User: What surface does this 67-residue minibinder cover on its target, an RRM domain of human heterogeneous nuclear ribonucleoprotein L?

Target: RIQHPSNVLHFFNAPLEVTEENFFEICDELGVKRPSSVKVFSGKSERSSSGLLEWESKSDALETLGFLNHYQMKNPNGPYPYTLKLCFS

Starting binder: MSEEEIEKIKIAKRVYKRAIKIIFDLAKLLTGKEAKKFSKKQKKQIAQEIIEVINDTSEIIYKILNL

Here is the predicted structure of the unmutated complex.
């Protein structure tokens, strides 16, 4: 479902141990700008983490949404990947 | 075309290429030796993820080109 663009993305279904540096590495890999702010809401789920990613503009956030949505993150406990999900906040 | 419009088209093309790679990688999990690692339920979930990538990417590209 299409949502109204904003500077902030809500992420979910990330590994519990996800860090700001992990998001920086992914953004660098994909050739998009790093977020200016990362907030991880650990402890809300025993299976995965969620949080907020912020950029300086709607255009940067929209581009990053297009590149990072469905990014396949490694699952340290098995072969089934964590599929990163993003939406506008 | 303006420089801004050209840039939007370039970004949309890159997003589309990115989506094709994700779909290909997911489809590989459903075939051959990789599929042996997953249950029938997990394979169904992976196939549903492919559909979600297609739908989400279409909406994102629409937004990129109409902003």
């Amino acid at each position: 479902r299409i949502q109204h663009p904003s500077n902030v993305l809500h992420f979910f279904n990330a590994p519990l141990e996800v860090t700001e540096e992990n998001f920086f590495e992914i953004c660098d890999e994909l050739g998009v700008k790093r977020p200016s702010s990362v907030k991880v809401f650990s402890g809300k789920s025993e299976r995965s983490s969620s949080g907020l990613l912020e950029w300086e503009s709607k255009s940067d956030a929209l581009e990053t949404l297009g590149f990072l949505n469905h990014y396949q993150m490694k699952n340290p406990n098995g072969p089934y990947p964590y599929t990163l999900k993003l939406c506008f906040s | 075309m303006s420089e801004e419009e050209i840039e939007k088209i370039k970004i949309a093309k890159r997003v589309y290429k990115r989506a094709i790679k994700i779909i290909f990688d997911l489809a590989k999990l459903l075939t051959g030796k990789e599929a042996k690692k997953f249950s029938k339920k997990q394979k169904k979930q992976i196939a549903q993820e492919i559909i979600e990538v297609i739908n989400d990417t279409s909406e994102i590209i629409y937004k990129i080109l109409n902003l």

Advisor: It covers a target helix bearing L62, E63, G66 and F67, strand residues including H70, T83 and K85, and loops around I2 and Y80. The binder's first and third helices supply most of the contacts. All structures and binding outcomes here are predictions, with no measurements behind them.

User: Are E49Y, D56S and I64Y predicted to improve on the start?

Advisor: No, they are a large step backward. In the starting binder's third helix, E49 forms a salt bridge with target K85, D56 hydrogen-bonds to target N69 and H70, and I64 rests on target L62. The variant cannot be placed reliably, so the loss of those polar links is only a possible cause.

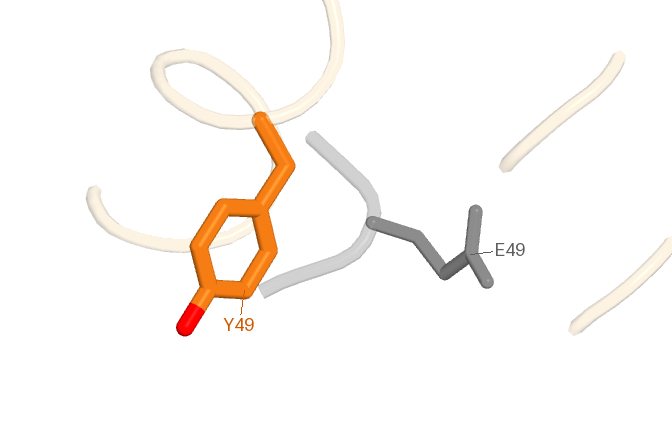
E49Y, with the old binder laid onto the new pose and no target residue near enough to draw; close-ups show old side chains gray, new ones orange and target residues blue. Dashes in these pictures mark polar contacts in a single prediction; a bond that most other predictions lack is treated as absent in the text.

User: Do K37F, E49Y and K63I make a tighter or looser binder than the start?

Advisor: Far looser, by prediction. Binder K37 originally touches target P79, and binder K63 lies against target I2 and L62. Again no dependable pose emerges. Both steps share E49Y, which makes it a suspect, though neither isolates it.

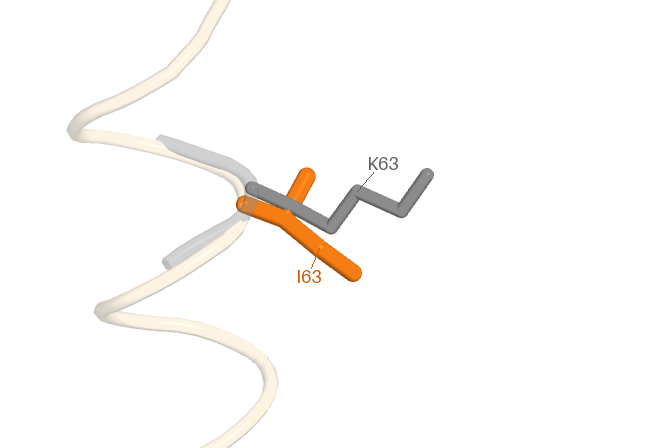
K63I, with the old binder laid onto the new pose and no target residue near enough to draw.

User: Do Q42V and Q45L give the target a stronger partner?

Advisor: No, a weaker one is predicted. In the third helix, position 42 still meets target Y80 and position 45 still only grazes it, so the greasier side chains add no evident packing. Meanwhile, binder K37 and F38 lose contact with target P79 and Y80, respectively.

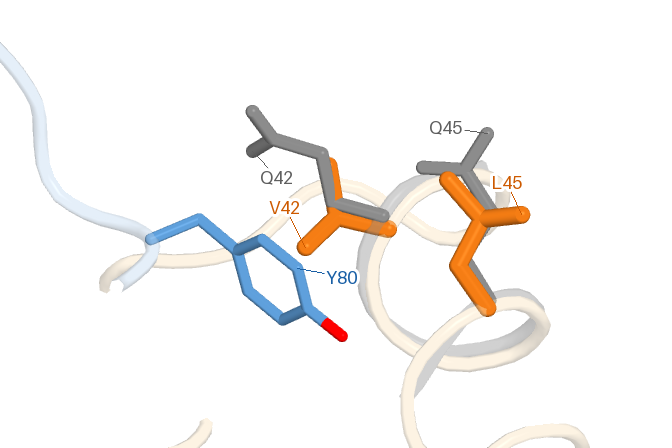
Q42V and Q45L beside target Y80.

User: Is the effect of R14G, R18Y and E52K positive, negative or null?

Advisor: Strongly negative for predicted affinity. The binder gives up salt bridges from R14 to target E63 and from E52 to target K85, plus R18's hydrogen bond to the target F67 backbone. The new pose is too uncertain to read, but glycine may loosen the first helix and lysine may repel target K85.

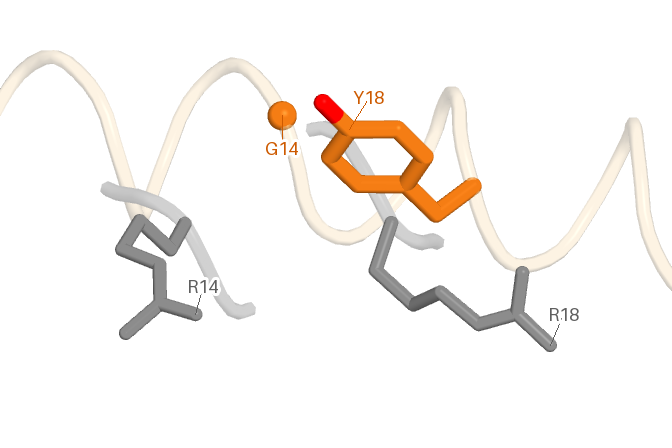
R18Y and R14G, with the old binder laid onto the new pose and no target residue near enough to draw.

User: Would R14W with F38V be an improvement?

Advisor: No, a predicted step backward. Binder W14 keeps contact with target F67 but has no charge to pair with target E63. In the binder's loop, F38 lies against target P79 and Y80, whereas the smaller valine only brushes P79.

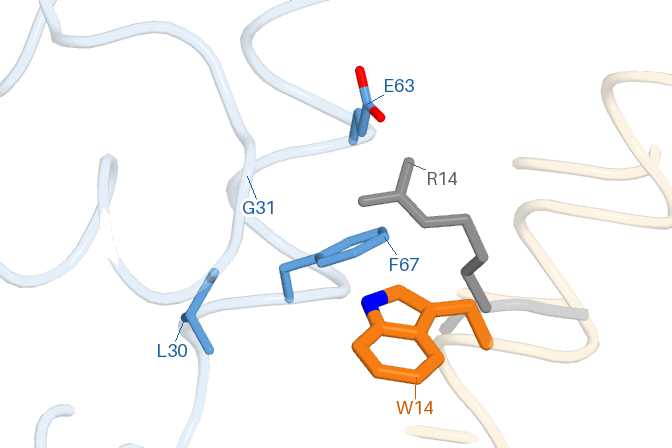
R14W with target L30, G31, E63 and F67.

User: Is binding tighter or looser with L26H, I60T and K63L?

Advisor: Much tighter in the prediction, and this becomes the current lead. Binder L26 hardly reaches target Q72, while histidine packs against it and hydrogen-bonds to target Y80. Binder L63 keeps the contacts with target I2 and L62 and adds P5, a nonpolar patch that plausibly suits leucine better than lysine. Binder T60 touches target L65 and G66 more lightly than isoleucine does. The gain belongs to the three changes together.

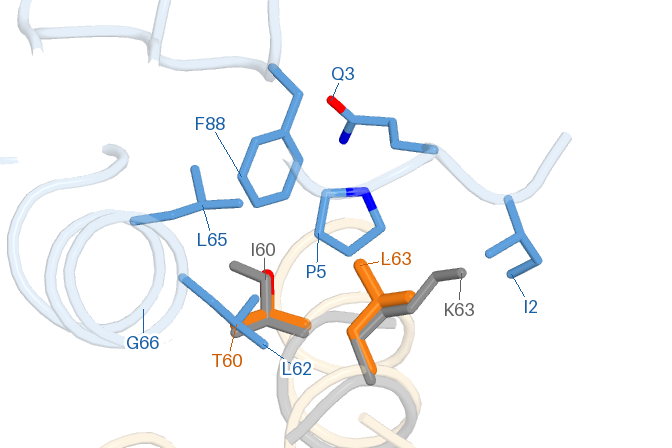
K63L and I60T with target I2, P5, L62, L65 and G66.

User: Do D56Y and E59Q make a stronger partner than the current lead?

Advisor: No, it is expected to be weaker. Binder Y56 lies against target I2 and H70 but lacks aspartate's hydrogen bonds to target N69 and H70. Binder Q59 drops the bond to the target Q3 backbone, and binder E49 also lets go of H70. Packing seems a poor substitute for these bonds.

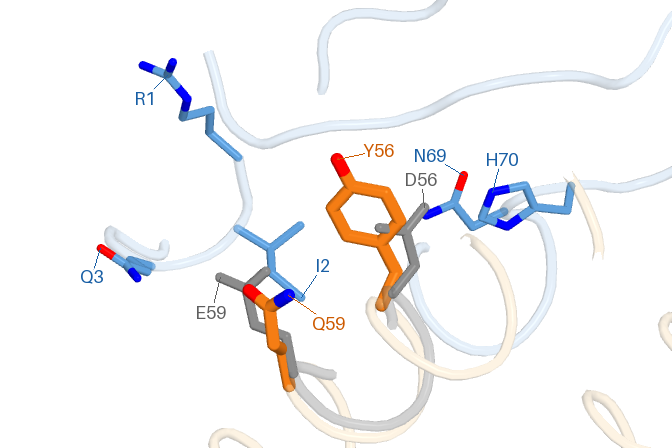
D56Y and E59Q with target I2, Q3, N69 and H70.

User: What effect do R14M and V15Y have on affinity?

Advisor: A large negative one, as computed. Methionine keeps contact with target F67 but forfeits the salt bridge to target E63. Binder V15 fits against target G66 and F67, while tyrosine reaches over to bond with target H70. Binder E49 loses its links to target H70 and K85, perhaps because the ring intrudes.

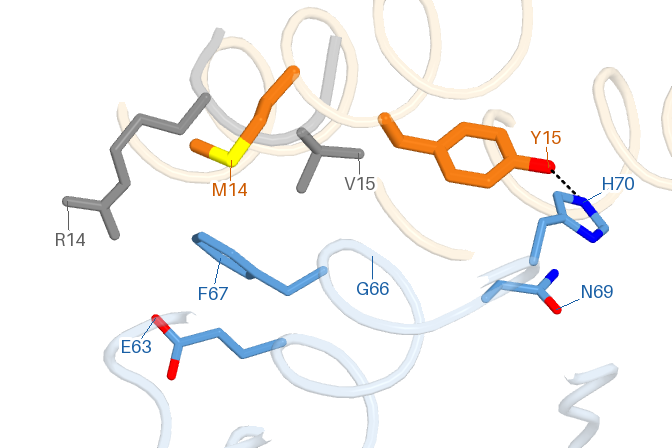
V15Y and R14M with target E63, G66, F67 and H70.

User: Do V53S, I64Y and L67Y improve on the current lead?

Advisor: No, the prediction is a setback. Binder S53 still touches target H70, and the tyrosines add hydrogen bonds, Y64 to the target E63 backbone and Y67 to target K58. However, binder position 67 leaves target S59 and L62, and binder E49 loses target H70, which may outweigh the additions.

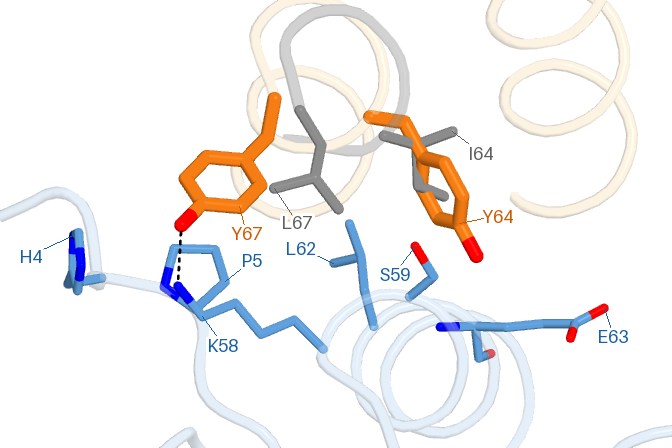
L67Y and I64Y with target P5, K58, S59, L62 and E63.

User: Do H26F and I46A tighten or loosen binding?

Advisor: They tighten predicted binding, and both carry forward into the current lead. Binder F26 gives up histidine's bond to target Y80 but lies across target Q72 and T83, suggesting that a nonpolar ring suits this strand surface. Binder A46 trades packing against Y80 for a backbone hydrogen bond to it, and binder Q42 and Q45 settle against that ring.

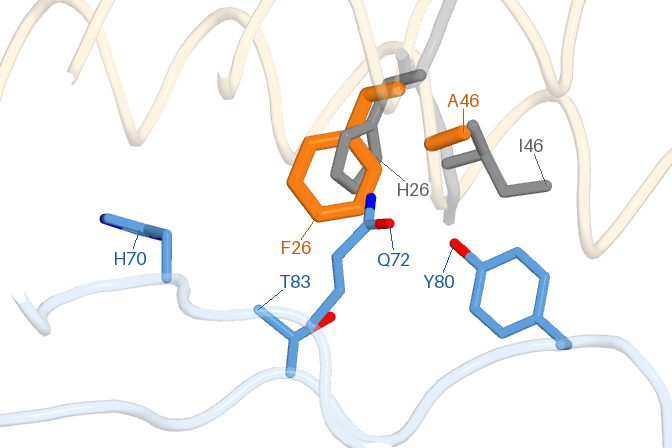
H26F and I46A with target H70, Q72, Y80 and T83.

User: Would A12G, F38Y and E59I give a stronger partner?

Advisor: No, a weaker one, as modelled. Binder Y38 keeps its packing and adds a bond to the target P79 backbone, but binder I59 loses the bond to target Q3, and binder A46 its bond to target Y80. Binder position 12 has no lasting target contact, so any cost of glycine may come through a less stable helix.

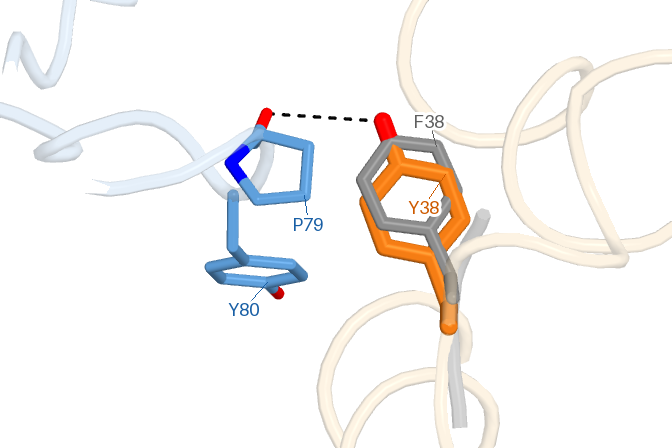
F38Y with target P79 and Y80.

User: Which way do F26Q and E59I move affinity?

Advisor: The predicted effect is negative. Binder Q26 hydrogen-bonds to target Q72 but loses the ring's packing across Q72 and T83. Binder I59 again keeps target I2 while losing Q3, and the salt bridge from binder R14 to target E63 disappears. Removing the ring is a plausible cost, though it is not isolated.

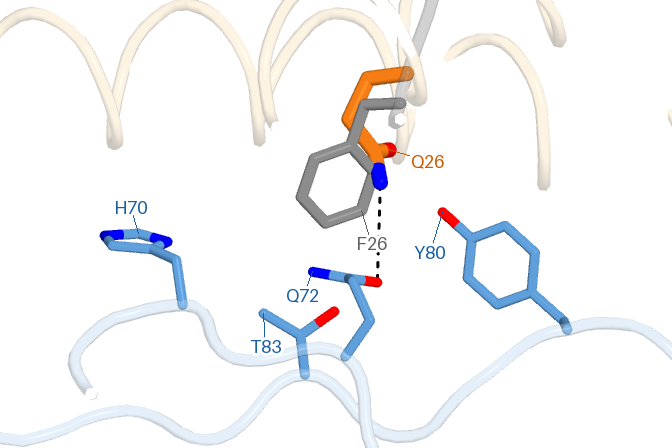
F26Q with target H70, Q72, Y80 and T83.

User: Are V15F, E49Q and T60Y an improvement?

Advisor: No, they are a computed step backward. Binder F15 and Y60 cover more of the target helix around L62 and G66 than the smaller residues do, but binder Q49 retains only a hydrogen bond to target K85, without the salt bridge or the link to target H70. Crowding or the lost charge could be responsible.

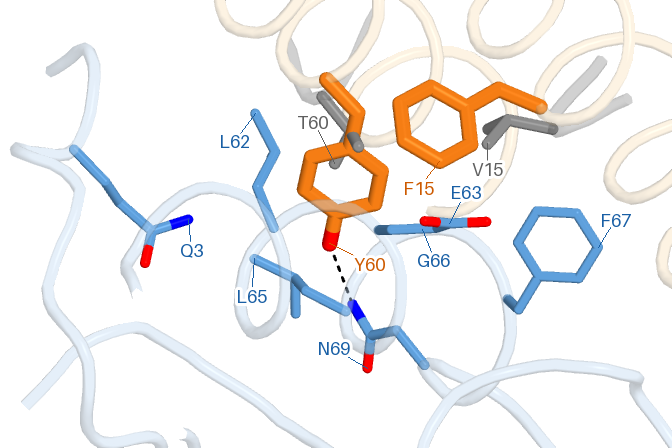
T60Y and V15F with target L62, E63, L65, G66, F67 and N69.

User: Is the variant with E59N and L67Y tighter or looser?

Advisor: Neither; predicted affinity roughly matches the current lead, which stays. Binder N59 keeps target I2 and bonds to the backbone of target R1 instead of Q3. Binder Y67 trades contact with target S59 and L62 for a hydrogen bond to target K58. The exchanges appear to balance.

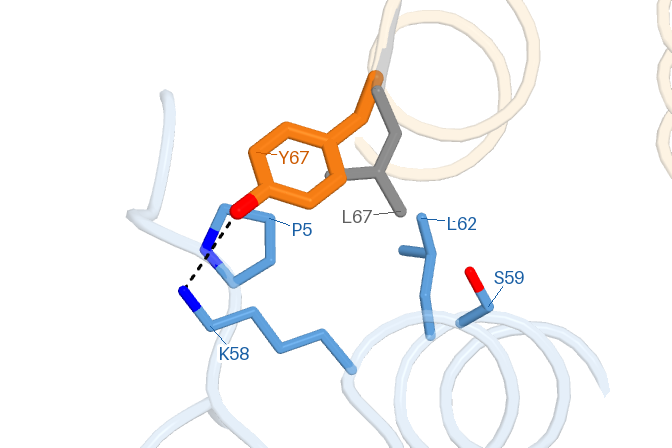
L67Y with target P5, K58, S59 and L62.

User: Does the target get a stronger partner from E59I and L67Q?

Advisor: No, about an equivalent one is predicted, and neither change is kept at this step. Binder I59 leaves target I2 and Q3 and just grazes R1, while binder Q67 replaces leucine's packing with a hydrogen bond to target S59. The contacts do not explain why so much lost packing costs so little.

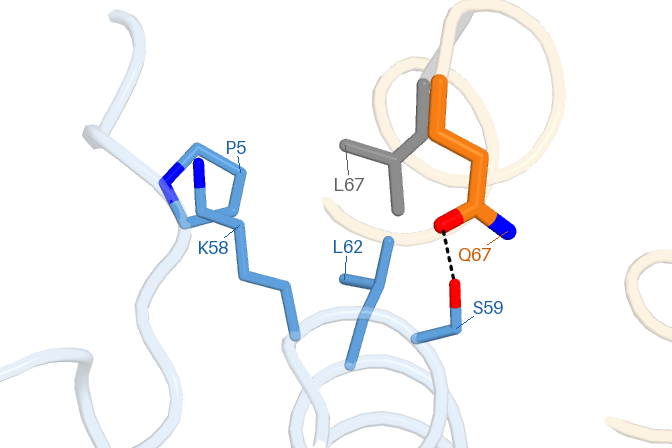
L67Q with target P5, K58, S59 and L62.

User: Are F38V, D56N and E59L positive, negative or null together?

Advisor: Essentially null in the prediction, so the current lead stands. Binder V38 keeps target P79 but not Y80, and binder L59 keeps target I2 but not Q3. Binder N56 loses target N69 yet still hydrogen-bonds to target H70, which may be why it seems better tolerated than tyrosine.

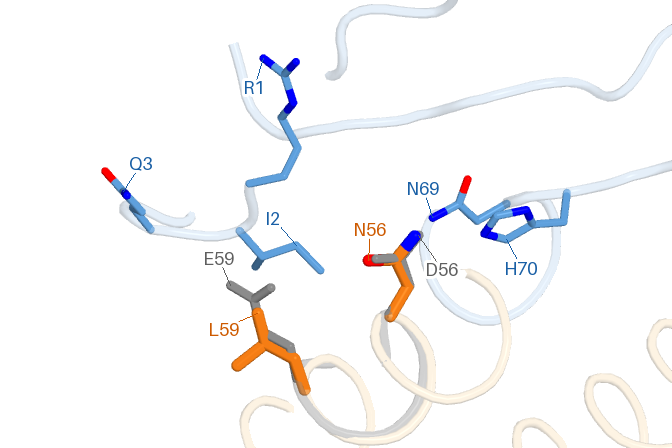
D56N and E59L with target I2, Q3, N69 and H70.

User: Do I11L, A46I and L67Q improve on the current lead?

Advisor: Yes, a slight improvement is predicted, and all three carry forward. Binder L11 touches target E63 as isoleucine does. Binder I46 regains side-chain packing against target Y80 in place of the backbone bond, and binder Q45 gains a hydrogen bond to that tyrosine. Binder Q67 again swaps packing for a bond to target S59. The fit around Y80 may contribute, but no change is isolated.

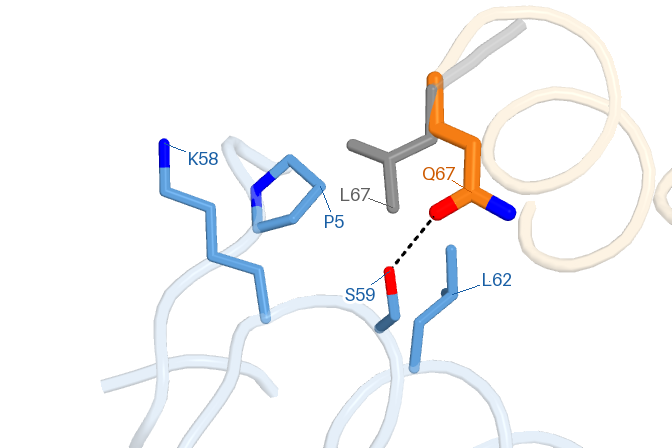
L67Q beside target P5, K58, S59 and L62.

User: Do D25N and Q42E make binding tighter or looser?

Advisor: Neither; computed affinity is about the same, and the current lead stays. Binder position 25 only skims target Q72 either way. Binder E42 rests against target Y80 as glutamine does, although binder Q45 loses its bond there.

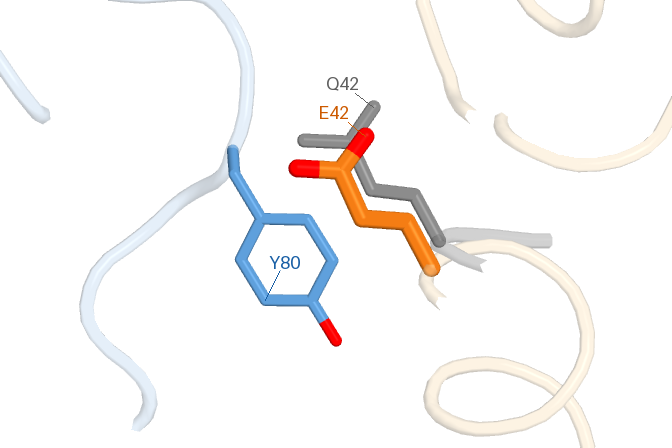
Q42E beside target Y80.

User: Which design ranks highest overall?

Advisor: The one differing from the start by I11L, L26F, I60T, K63L and L67Q. It is predicted to bind far better than the start, with a confidently modelled interface.

Its sequence: MSEEEIEKIKLAKRVYKRAIKIIFDFAKLLTGKEAKKFSKKQKKQIAQEIIEVINDTSETIYLILNQ

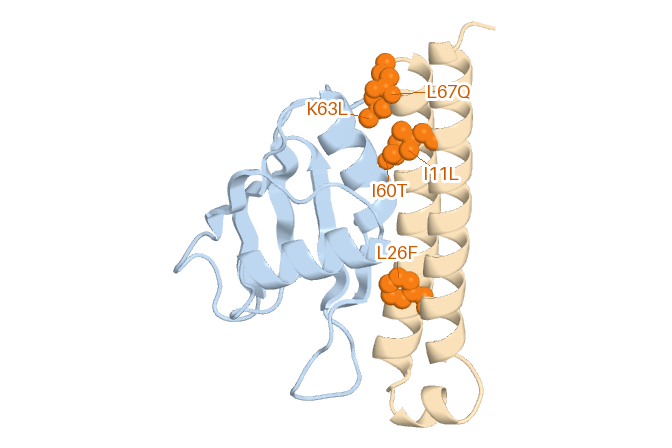
The whole final complex, with the target pale blue, the binder pale orange and side chains that differ from the start as orange spheres.

User: What does this target want from a binder?

Advisor: The predictions favor a polar center flanked by packing. At the center, acidic binder E49 and E52 pair with target K85, and binder position 56 needs a hydrogen-bonding side chain for target H70. On one flank, they favor phenylalanine at binder 26 over target Q72 and T83, with binder F38, Q42, Q45 and I46 around target Y80. On the other, they favor leucine at binder 63 against target P5 and L62, alongside binder T60 and I64. Binder R14, a compact V15 and R18 gather around target F67. Binder positions 59 and 67 appear more forgiving.

The predictions discourage replacing binder E49 or R14, or putting large rings at binder 15, 56, 60 or 64, even where they add contacts. Every step containing such a change fares worse, though always with other changes alongside, so each preference remains an inference.